Target, a bacterial DUF397 domain-containing protein: MADHKHNHSADEVKTATIAETDNFMIWTAEDGEGETTYNLELGNVTLHFFKEEWDEFLKLVRSIKK

Starting antibody Fv: VH: QVQLQESGPGLVKPSETLSLTCTVSGGSKMRRNMYFGWIRQPPGKGLEWIGSIQVGGSTYYNPSLKSRVTISVDTSKNQFSLKMNSMTAADTAVYYCARILIEIFLGSGGLISMYFAYWGQGTLVTVSS VL: QSALTQPPSVSGAPGQRVAISCTGSSANIGSGIVIHWYQQLPRTAPKLLIYGGIFRASGVPDRFSGSQSGTSASLVITGLQPEDEADYFCQSYDSSTGRYVFGTGTKVTVL

Co-folded model of the target and the binder:
């Protein structure tokens, strides 16, 4: 699991964990220009999304039929 | 969390074969599609990538070391190994094993990169007659 | 030349800013190459410092930052501290060949 311990108000880059399971994690990084990346950690790989790709990914996930 | 430890002989005679093993612990068991690598550093000098292995997949080698290097994995033991033939004094170095992680940047054309996220402590291998 | 080139050394007084460049050739730094950075304290293993060009590894102070432009990358240390005295290496990965390339290394000296 890659660590994302940065959560400090004085940084140009703000990070936050927004979801977590035993093995997976989603965290965000927001730079001083307001650009947010959504970072999906899946163990061996981290996928980095900008907002547009992230929103599309969420639409896809919400469409999974049970 | 993930810990890596190198083991093997610290002294090798010229022309002989180096064999090192890296034991991976403190995390999930070694599984398909995990990546690991070997790096070396001659005393007082820079880092040189030796090779990497994808568990259950391909092995990649630094072209400058040609075919005298073999990397293998034993998932039942959570170990991967380095074998380097025809050792010379120029091969004297600290040898590191490492866990490699993957990044994919969506929205940048699917750019892929890899980096050495966790390192062993290193083991000095001296080649001396 | 296929190596990533770094200055051999840089120095600064405590509290100052230093920058470490990492420059590639067109053969090994194509468009979109991402650079990672490692810190190696004396007589220790390298440790991940910056990955993905700009992300700090766990426990890395925010006085360390990375940036990239063209065939060049930079590691900047602001507010230089005595414990920052170390060797620093950049690294690239070429997905078409599966090759990893380290920079030549930079020794940072704190005066």
């Amino acid at each position: 699991m890659a660590d994302h311990k940065h959560n400090h108000s004085a940084d140009e880059v703000k990070t936050a964990t927004i979801a977590e399971t035993d093995n997976f994690m989603i965290w965000t990084a927001e730079d001083g220009e307001g650009e947010t990346t959504y970072n999906l950690e899946l163990g061996n790989v981290t996928l980095h999304f900008f907002k547009e790709e992230w929103d599309e990914f969420l639409k896809l996930v919400r469409s999974i039929k049970k | 969390q993930v810990q890596l430890q190198e083991s093997g002989p610290g002294l090798v005679k010229p022309s002989e074969t180096l064999s090192l093993t890296c034991t991976v612990s403190g995390g999930s068991k070694m599984r398909r599609n995990m990546y690991f690598g070997w790096i070396r550093q001659p005393p007082g000098k820079g880092l040189e990538w030796i090779g990497s292995i994808q568990v259950g997949g391909s092995t990649y080698y630094n072209p400058s070391l040609k075919s005298r290097v073999t990397i293998s994995v034993d998932t039942s033991k959570n170990q991967f190994s380095l074998k380097m033939n025809s050792m010379t004094a120029a091969d004297t170095a600290v040898y590191y094993c490492a866990r490699i992680l993957i990044e994919i940047f969506l929205g940048s054309g699917g750019l892929i990169s890899m980096y050495f996220a966790y390192w062993g402590q290193g083991t000095l291998v001296t080649v001396s007659s | 030349q296929s190596a990533l080139t770094q200055p051999p050394s840089v120095s600064g007084a405590p509290g100052q800013r230093v920058a470490i460049s990492c420059t590639g050739s067109s053969a090994n730094i194509g468009s979109g190459i991402v650079i990672h950075w490692y810190q190696q304290l004396p007589r220790t293993a390298p440790k991940l410092l910056i990955y993905g060009g700009i992300f700090r590894a766990s426990g890395v102070p925010d006085r360390f930052s990375g940036s990239q432009s063209g065939t060049s990358a930079s590691l900047v240390i602001t507010g230089l501290q005595p414990e920052d005295e170390a060797d620093y290496f950049c690294q690239s990965y070429d997905s078409s060949t599966g090759r990893y390339v380290f920079g030549t290394g930079t020794k940072v000296t704190v005066l």

The site centred on a target strand running from V45 to F49, flanked by loop residues N44 and F50, with helical E53 beyond. It also took in strand residues W27, A29, D31 and T37, and a loop around V13. In the starting design, CDR-H3 lay along the central strand, where VH I102, I104 and L106 made backbone-to-backbone hydrogen bonds with target N44, T46 and H48. VL F55, in CDR-L2, rested against target W27 and H48.

All structures and binding effects described here were computed, not measured. Residues are numbered sequentially along each chain, with antibody positions marked VH or VL.

Round 1 combined VH E103Q and Y118F with VL F55L, and predicted binding was far weaker than for the starting design. VH E103 had hydrogen-bonded to target H48, VL F55 had packed against W27 and H48, and VH Y118 had no stable contact. The variant could not be placed reliably on the target. Removing both a charge and an aromatic ring beside the histidine may have been costly, but the effects were not separated.

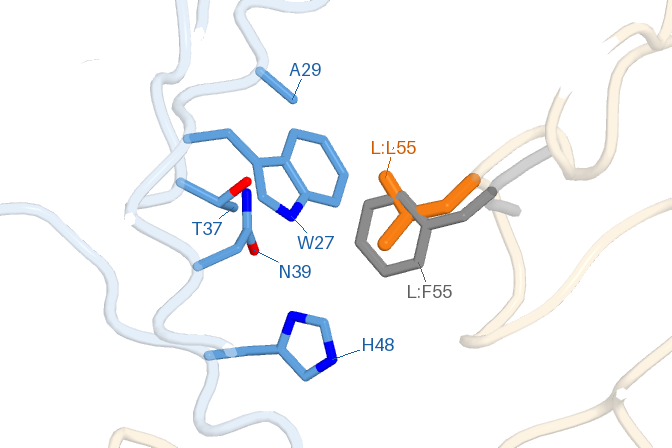
VL F55L near target W27, A29 and H48, with the old side chain in gray, the new one in orange and target residues in blue. These views use one predicted model apiece and draw its polar contacts as dashes; a bond that most other predictions lack is treated as absent in the text.

Round 2 paired VH I104Y with VL R56N and was expected to reduce affinity. VH I104 had packed against target V45 and L47 in the middle of the paired strand, whereas VL R56 only grazed H6 and V13. No dependable pose emerged. Tyrosine may be too bulky and polar for that aliphatic patch, though the loss of the arginine could also have mattered.

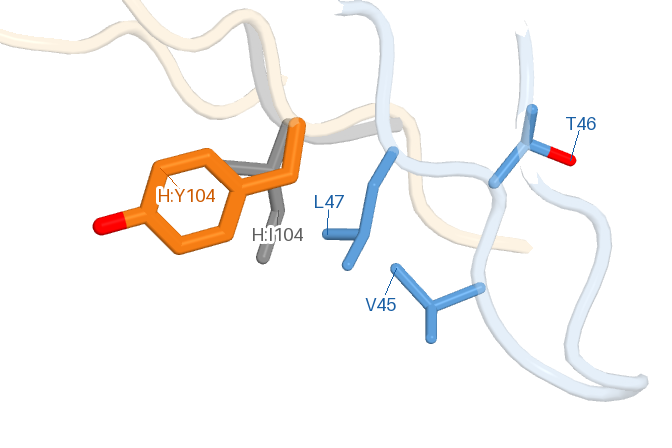
VH I104Y beside target V45, T46 and L47.

In round 3, VH F105L alone was predicted to diminish binding. The phenylalanine had lain against target H48, and with leucine the binding mode became uncertain. Leucine is also hydrophobic, so the result suggested that the flat ring itself was useful against the imidazole.

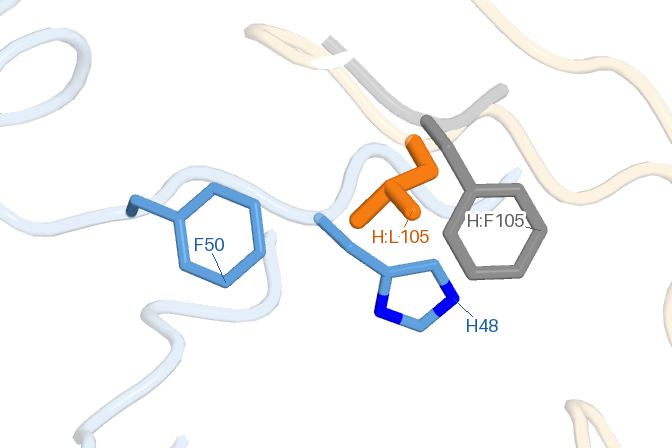
VH F105L beside target H48 and F50.

Round 4 introduced VH F105R and G107K, which scored far below the starting design. The ring on target H48 gave way to a flexible cation, and a glycine that skimmed E53 acquired a long side chain. Lysine might in principle pair with that glutamate, but there was no trustworthy pose to show it. The starting design remained the current lead.

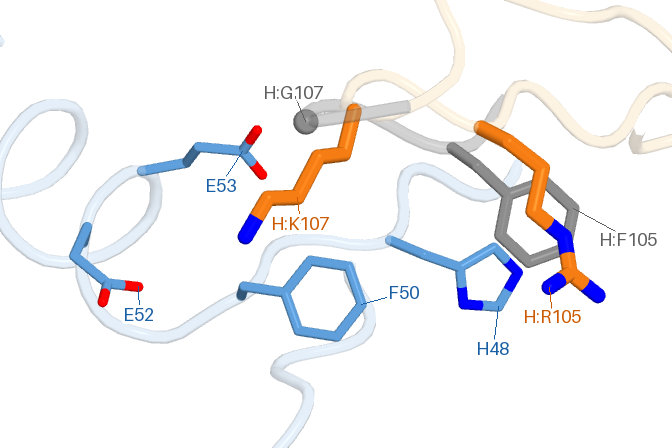
VH F105R and G107K near target H48, F50, E52 and E53.

VH F36Y and L106I, tested in round 5, were expected to enhance affinity. VH position 36, in CDR-H1, made no lasting contact with either side chain. At VH 106, leucine had packed against target F49. Isoleucine kept the backbone bond to H48 and, in a shifted pose, packed against H48, F49 and E53. Its β-branched shape suits an extended strand and plausibly helped, although an indirect effect of the tyrosine could not be excluded. Both substitutions entered the current lead.

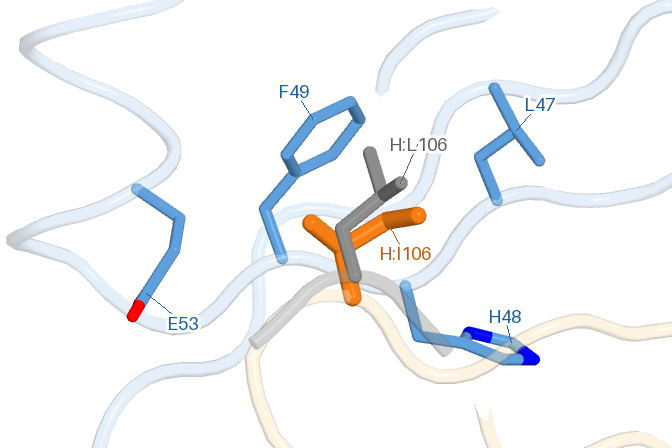
VH L106I among target L47, H48, F49 and E53.

Round 6 made VH E103G and the reversion I106L, and predicted binding was much weaker than for the current lead. Glycine lost the glutamate's hydrogen bond and packing with target H48, leaving only glancing contact with T46 and H48. Leucine again packed only on F49. Both changes thinned the interface around the histidine, and glycine may also have loosened the strand.

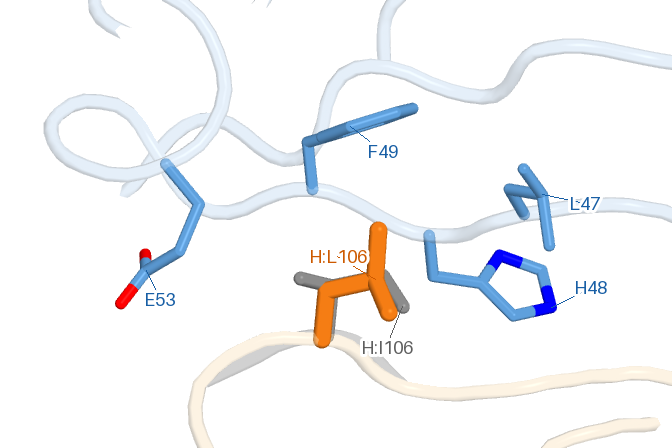
VH I106L among target L47, H48, F49 and E53.

Round 7 brought together VH M34E, VL V34I and VL I54K, a set predicted to boost binding. VH position 34 only brushed target N44 before and after, and VL position 34 had no steady contact. The clear change was in CDR-L2, where VL I54 had packed on target V13 and the lysine formed a salt bridge with D31 as the pose adjusted. That charge pairing was the likeliest explanation, though it was not tested alone. All three substitutions were carried forward.

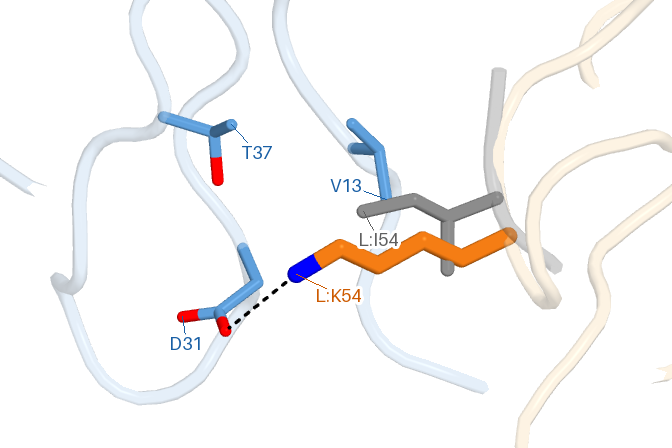
VL I54K near target V13, D31 and T37.

In round 8, VH I102W left predicted binding essentially unchanged. Tryptophan kept the backbone bonds to target N44 and T46 and the packing on V45, while neighbouring VH E103 gained contact with T46. The position apparently had room for a large ring but drew no net benefit from it, and the current lead kept isoleucine.

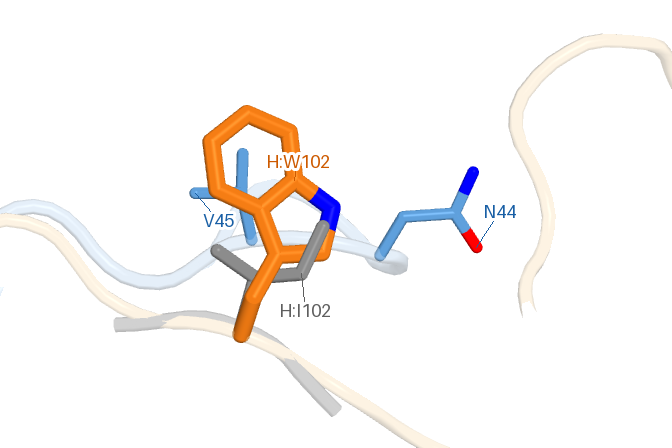
VH I102W beside target N44 and V45.

The round 9 pair, VH F105N and VL F55S, was expected to hurt binding severely. Asparagine still touched target H48. However, VL F55 had by then covered W27, A29, T37 and H48, and serine retained only a faint contact with W27. The pose moved and the salt bridge from VL K54 to D31 disappeared. Small polar residues probably could not replace the surface that the two rings had buried.

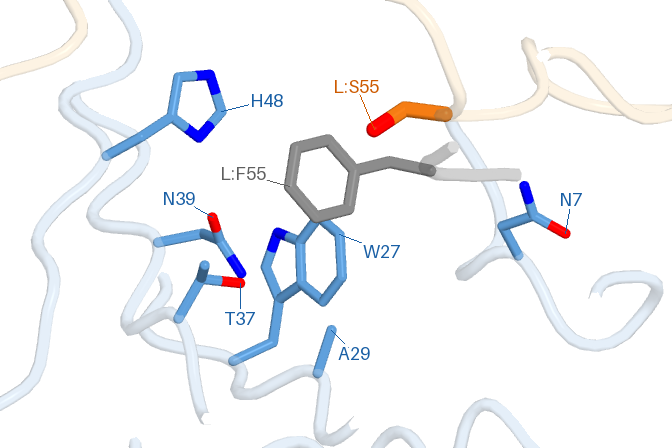
VL F55S near target W27, A29, T37 and H48.

Round 10 revisited VH F105L, now with VH S108N, and scored below the current lead. Leucine packed against target F50 as well as H48, while asparagine, like the serine before it, hardly reached F50. The extra contact brought no predicted gain, which fitted the preference for phenylalanine inferred in round 3.

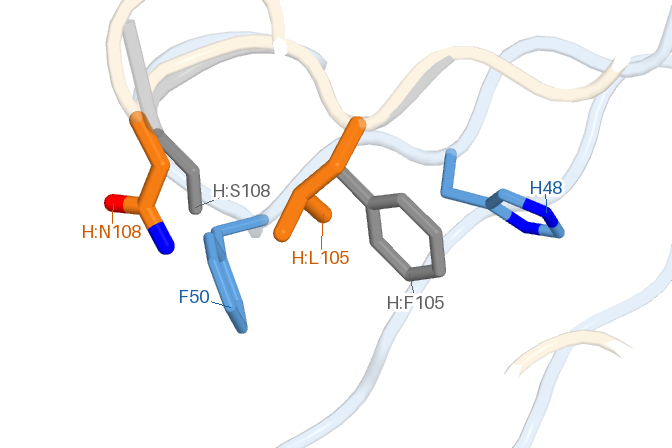
VH F105L and S108N near target H48 and F50.

For VH L101F, I102L and F105Y in round 11, predicted binding was weaker. VH F101 added target G43 to the existing contact with N44, VH L102 kept the backbone bonds and V45 packing, and VH Y105 stayed on H48. These local contacts did not explain the decline. The salt bridge between VL K54 and target D31 was lost, however, hinting that changes in CDR-H3 could disturb the VL side of the interface.

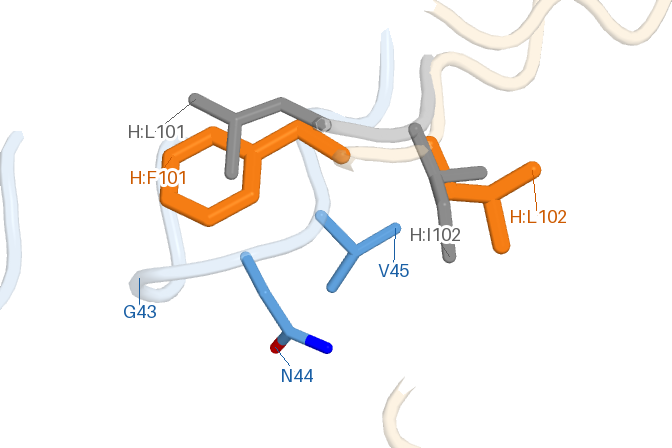
VH L101F and I102L near target G43, N44 and V45.

Round 12 coupled VH G107D with S108L and was expected to reduce affinity sharply. In an altered pose, the aspartate packed against target F50, and the leucine had no steady contact where serine had grazed that ring. Replacing glycine may have restricted the loop's backbone, and it also brought a negative charge near target E53.

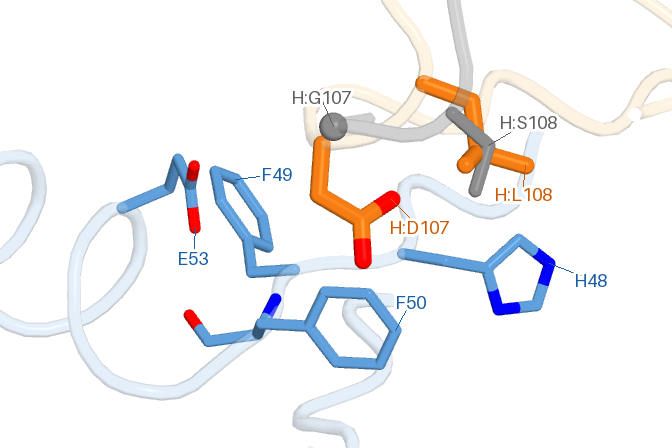
VH G107D and S108L near target H48, F49, F50 and E53.

Round 13 tested VH F105Y by itself, and it was predicted to diminish binding. Tyrosine still lay against target H48, but the pose shifted and VH E103 lost its packing on the same histidine. Even one added hydroxyl seemed to unsettle this cluster, so the substitution may also have contributed to the result in round 11.

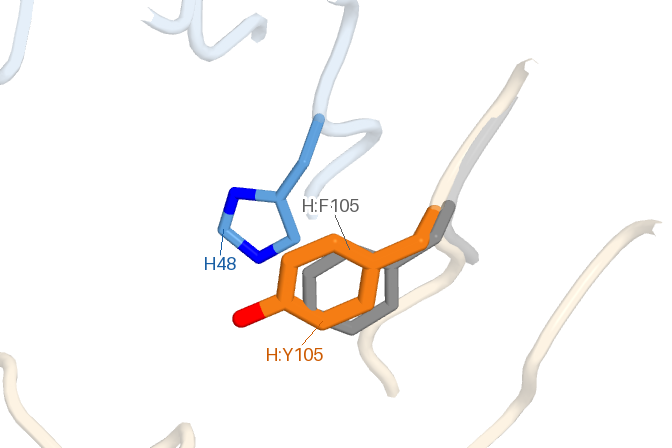
VH F105Y beside target H48.

In round 14, VH N33S, I104F and I106P together scored below the current lead. The pose changed, and VH S33 gained a hydrogen bond to target N44 through the backbone. VH F104 kept its backbone bonds and L47 contact but lost V45. Proline, which has no amide hydrogen to donate, lost the backbone bond to H48 and packed only on F49. The poorer fit along the strand probably outweighed the new bond.

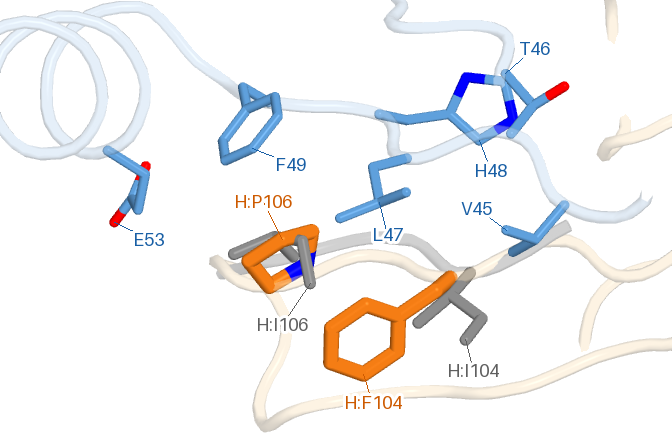
VH I104F and I106P along target V45 to F49 and E53.

Round 15 tried VH S108L alone, and predicted binding was stronger. Where serine had only skimmed target F50, leucine packed against it, plausibly burying more of the aromatic ring. The same substitution had been present in round 12, so the comparison implicated VH G107D in that large decline. A useful substitution can be masked by its neighbour, and this one now joined the current lead.

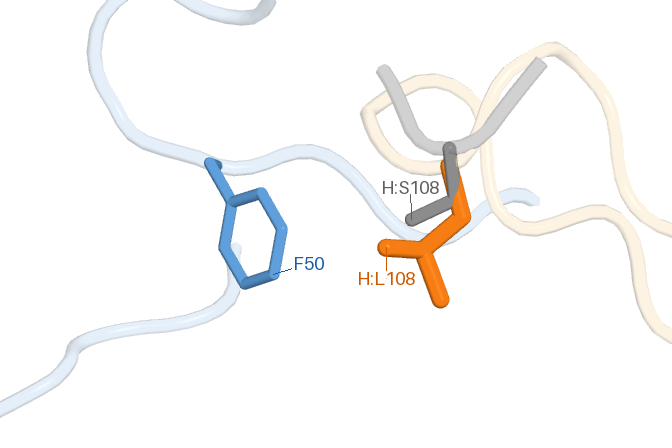
VH S108L beside target F50.

VH R31G, in round 16, scored about level with the current lead. Neither arginine nor glycine at this CDR-H1 position made a stable contact with the target, which fitted the neutral result. The substitution was not kept.

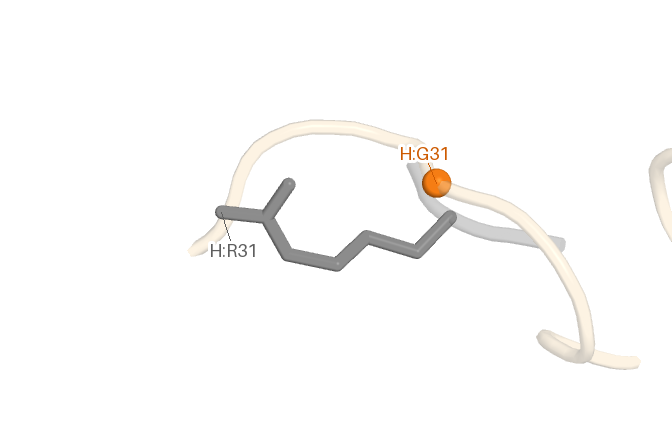
VH R31G, with no target residue close enough to be drawn.

The best design was the one from round 15, carrying VH M34E, F36Y, L106I and S108L with VL V34I and I54K. Its interface was modelled with confidence, and its predicted binding was far stronger than that of the starting design.

Its sequences: VH: QVQLQESGPGLVKPSETLSLTCTVSGGSKMRRNEYYGWIRQPPGKGLEWIGSIQVGGSTYYNPSLKSRVTISVDTSKNQFSLKMNSMTAADTAVYYCARILIEIFIGLGGLISMYFAYWGQGTLVTVSS VL: QSALTQPPSVSGAPGQRVAISCTGSSANIGSGIIIHWYQQLPRTAPKLLIYGGKFRASGVPDRFSGSQSGTSASLVITGLQPEDEADYFCQSYDSSTGRYVFGTGTKVTVL

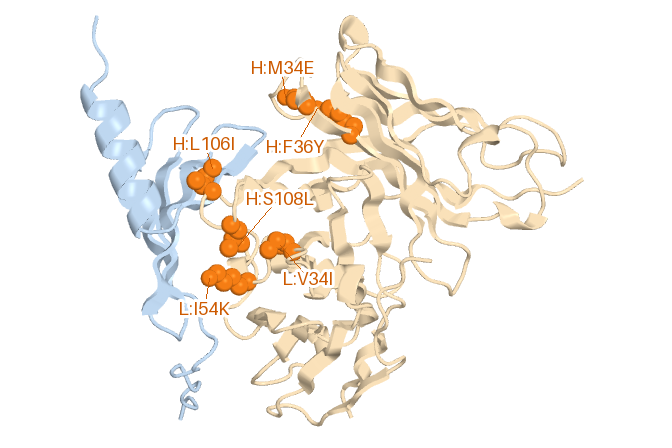
The final complex, with the target in pale blue, the antibody in pale orange and side chains that differ from the start as orange spheres.

For this target, the predictions favored a CDR-H3 that pairs backbone to backbone with N44, T46 and H48, with hydrophobic side chains along its length. The best design had isoleucine at VH 104 against V45 and L47, isoleucine at VH 106 against H48, F49 and E53, and leucine at VH 108 against F50. VH 102 accepted either isoleucine or tryptophan.

Target H48 was the hub, surrounded by glutamate at VH 103 and phenylalanines at VH 105 and VL 55, the latter also covering W27 and A29. Every variant that replaced one of these three was predicted to bind more weakly, although only VH 105 was tested in isolation. At the edge of the site, the models favored a lead with lysine at VL 54 opposite D31, while VL R56 hydrogen-bonded to the backbone of V13. Framework residue VL D62 remained near the like-charged target E12, a possible repulsion that went untested.

The predictions argued against replacing VH F105, even with tyrosine, and against a charged residue in place of VH G107. On evidence from combined substitutions only, they also disfavored aromatic rings at VH 104, proline within the paired strand and smaller side chains at VH 103 or VL 55.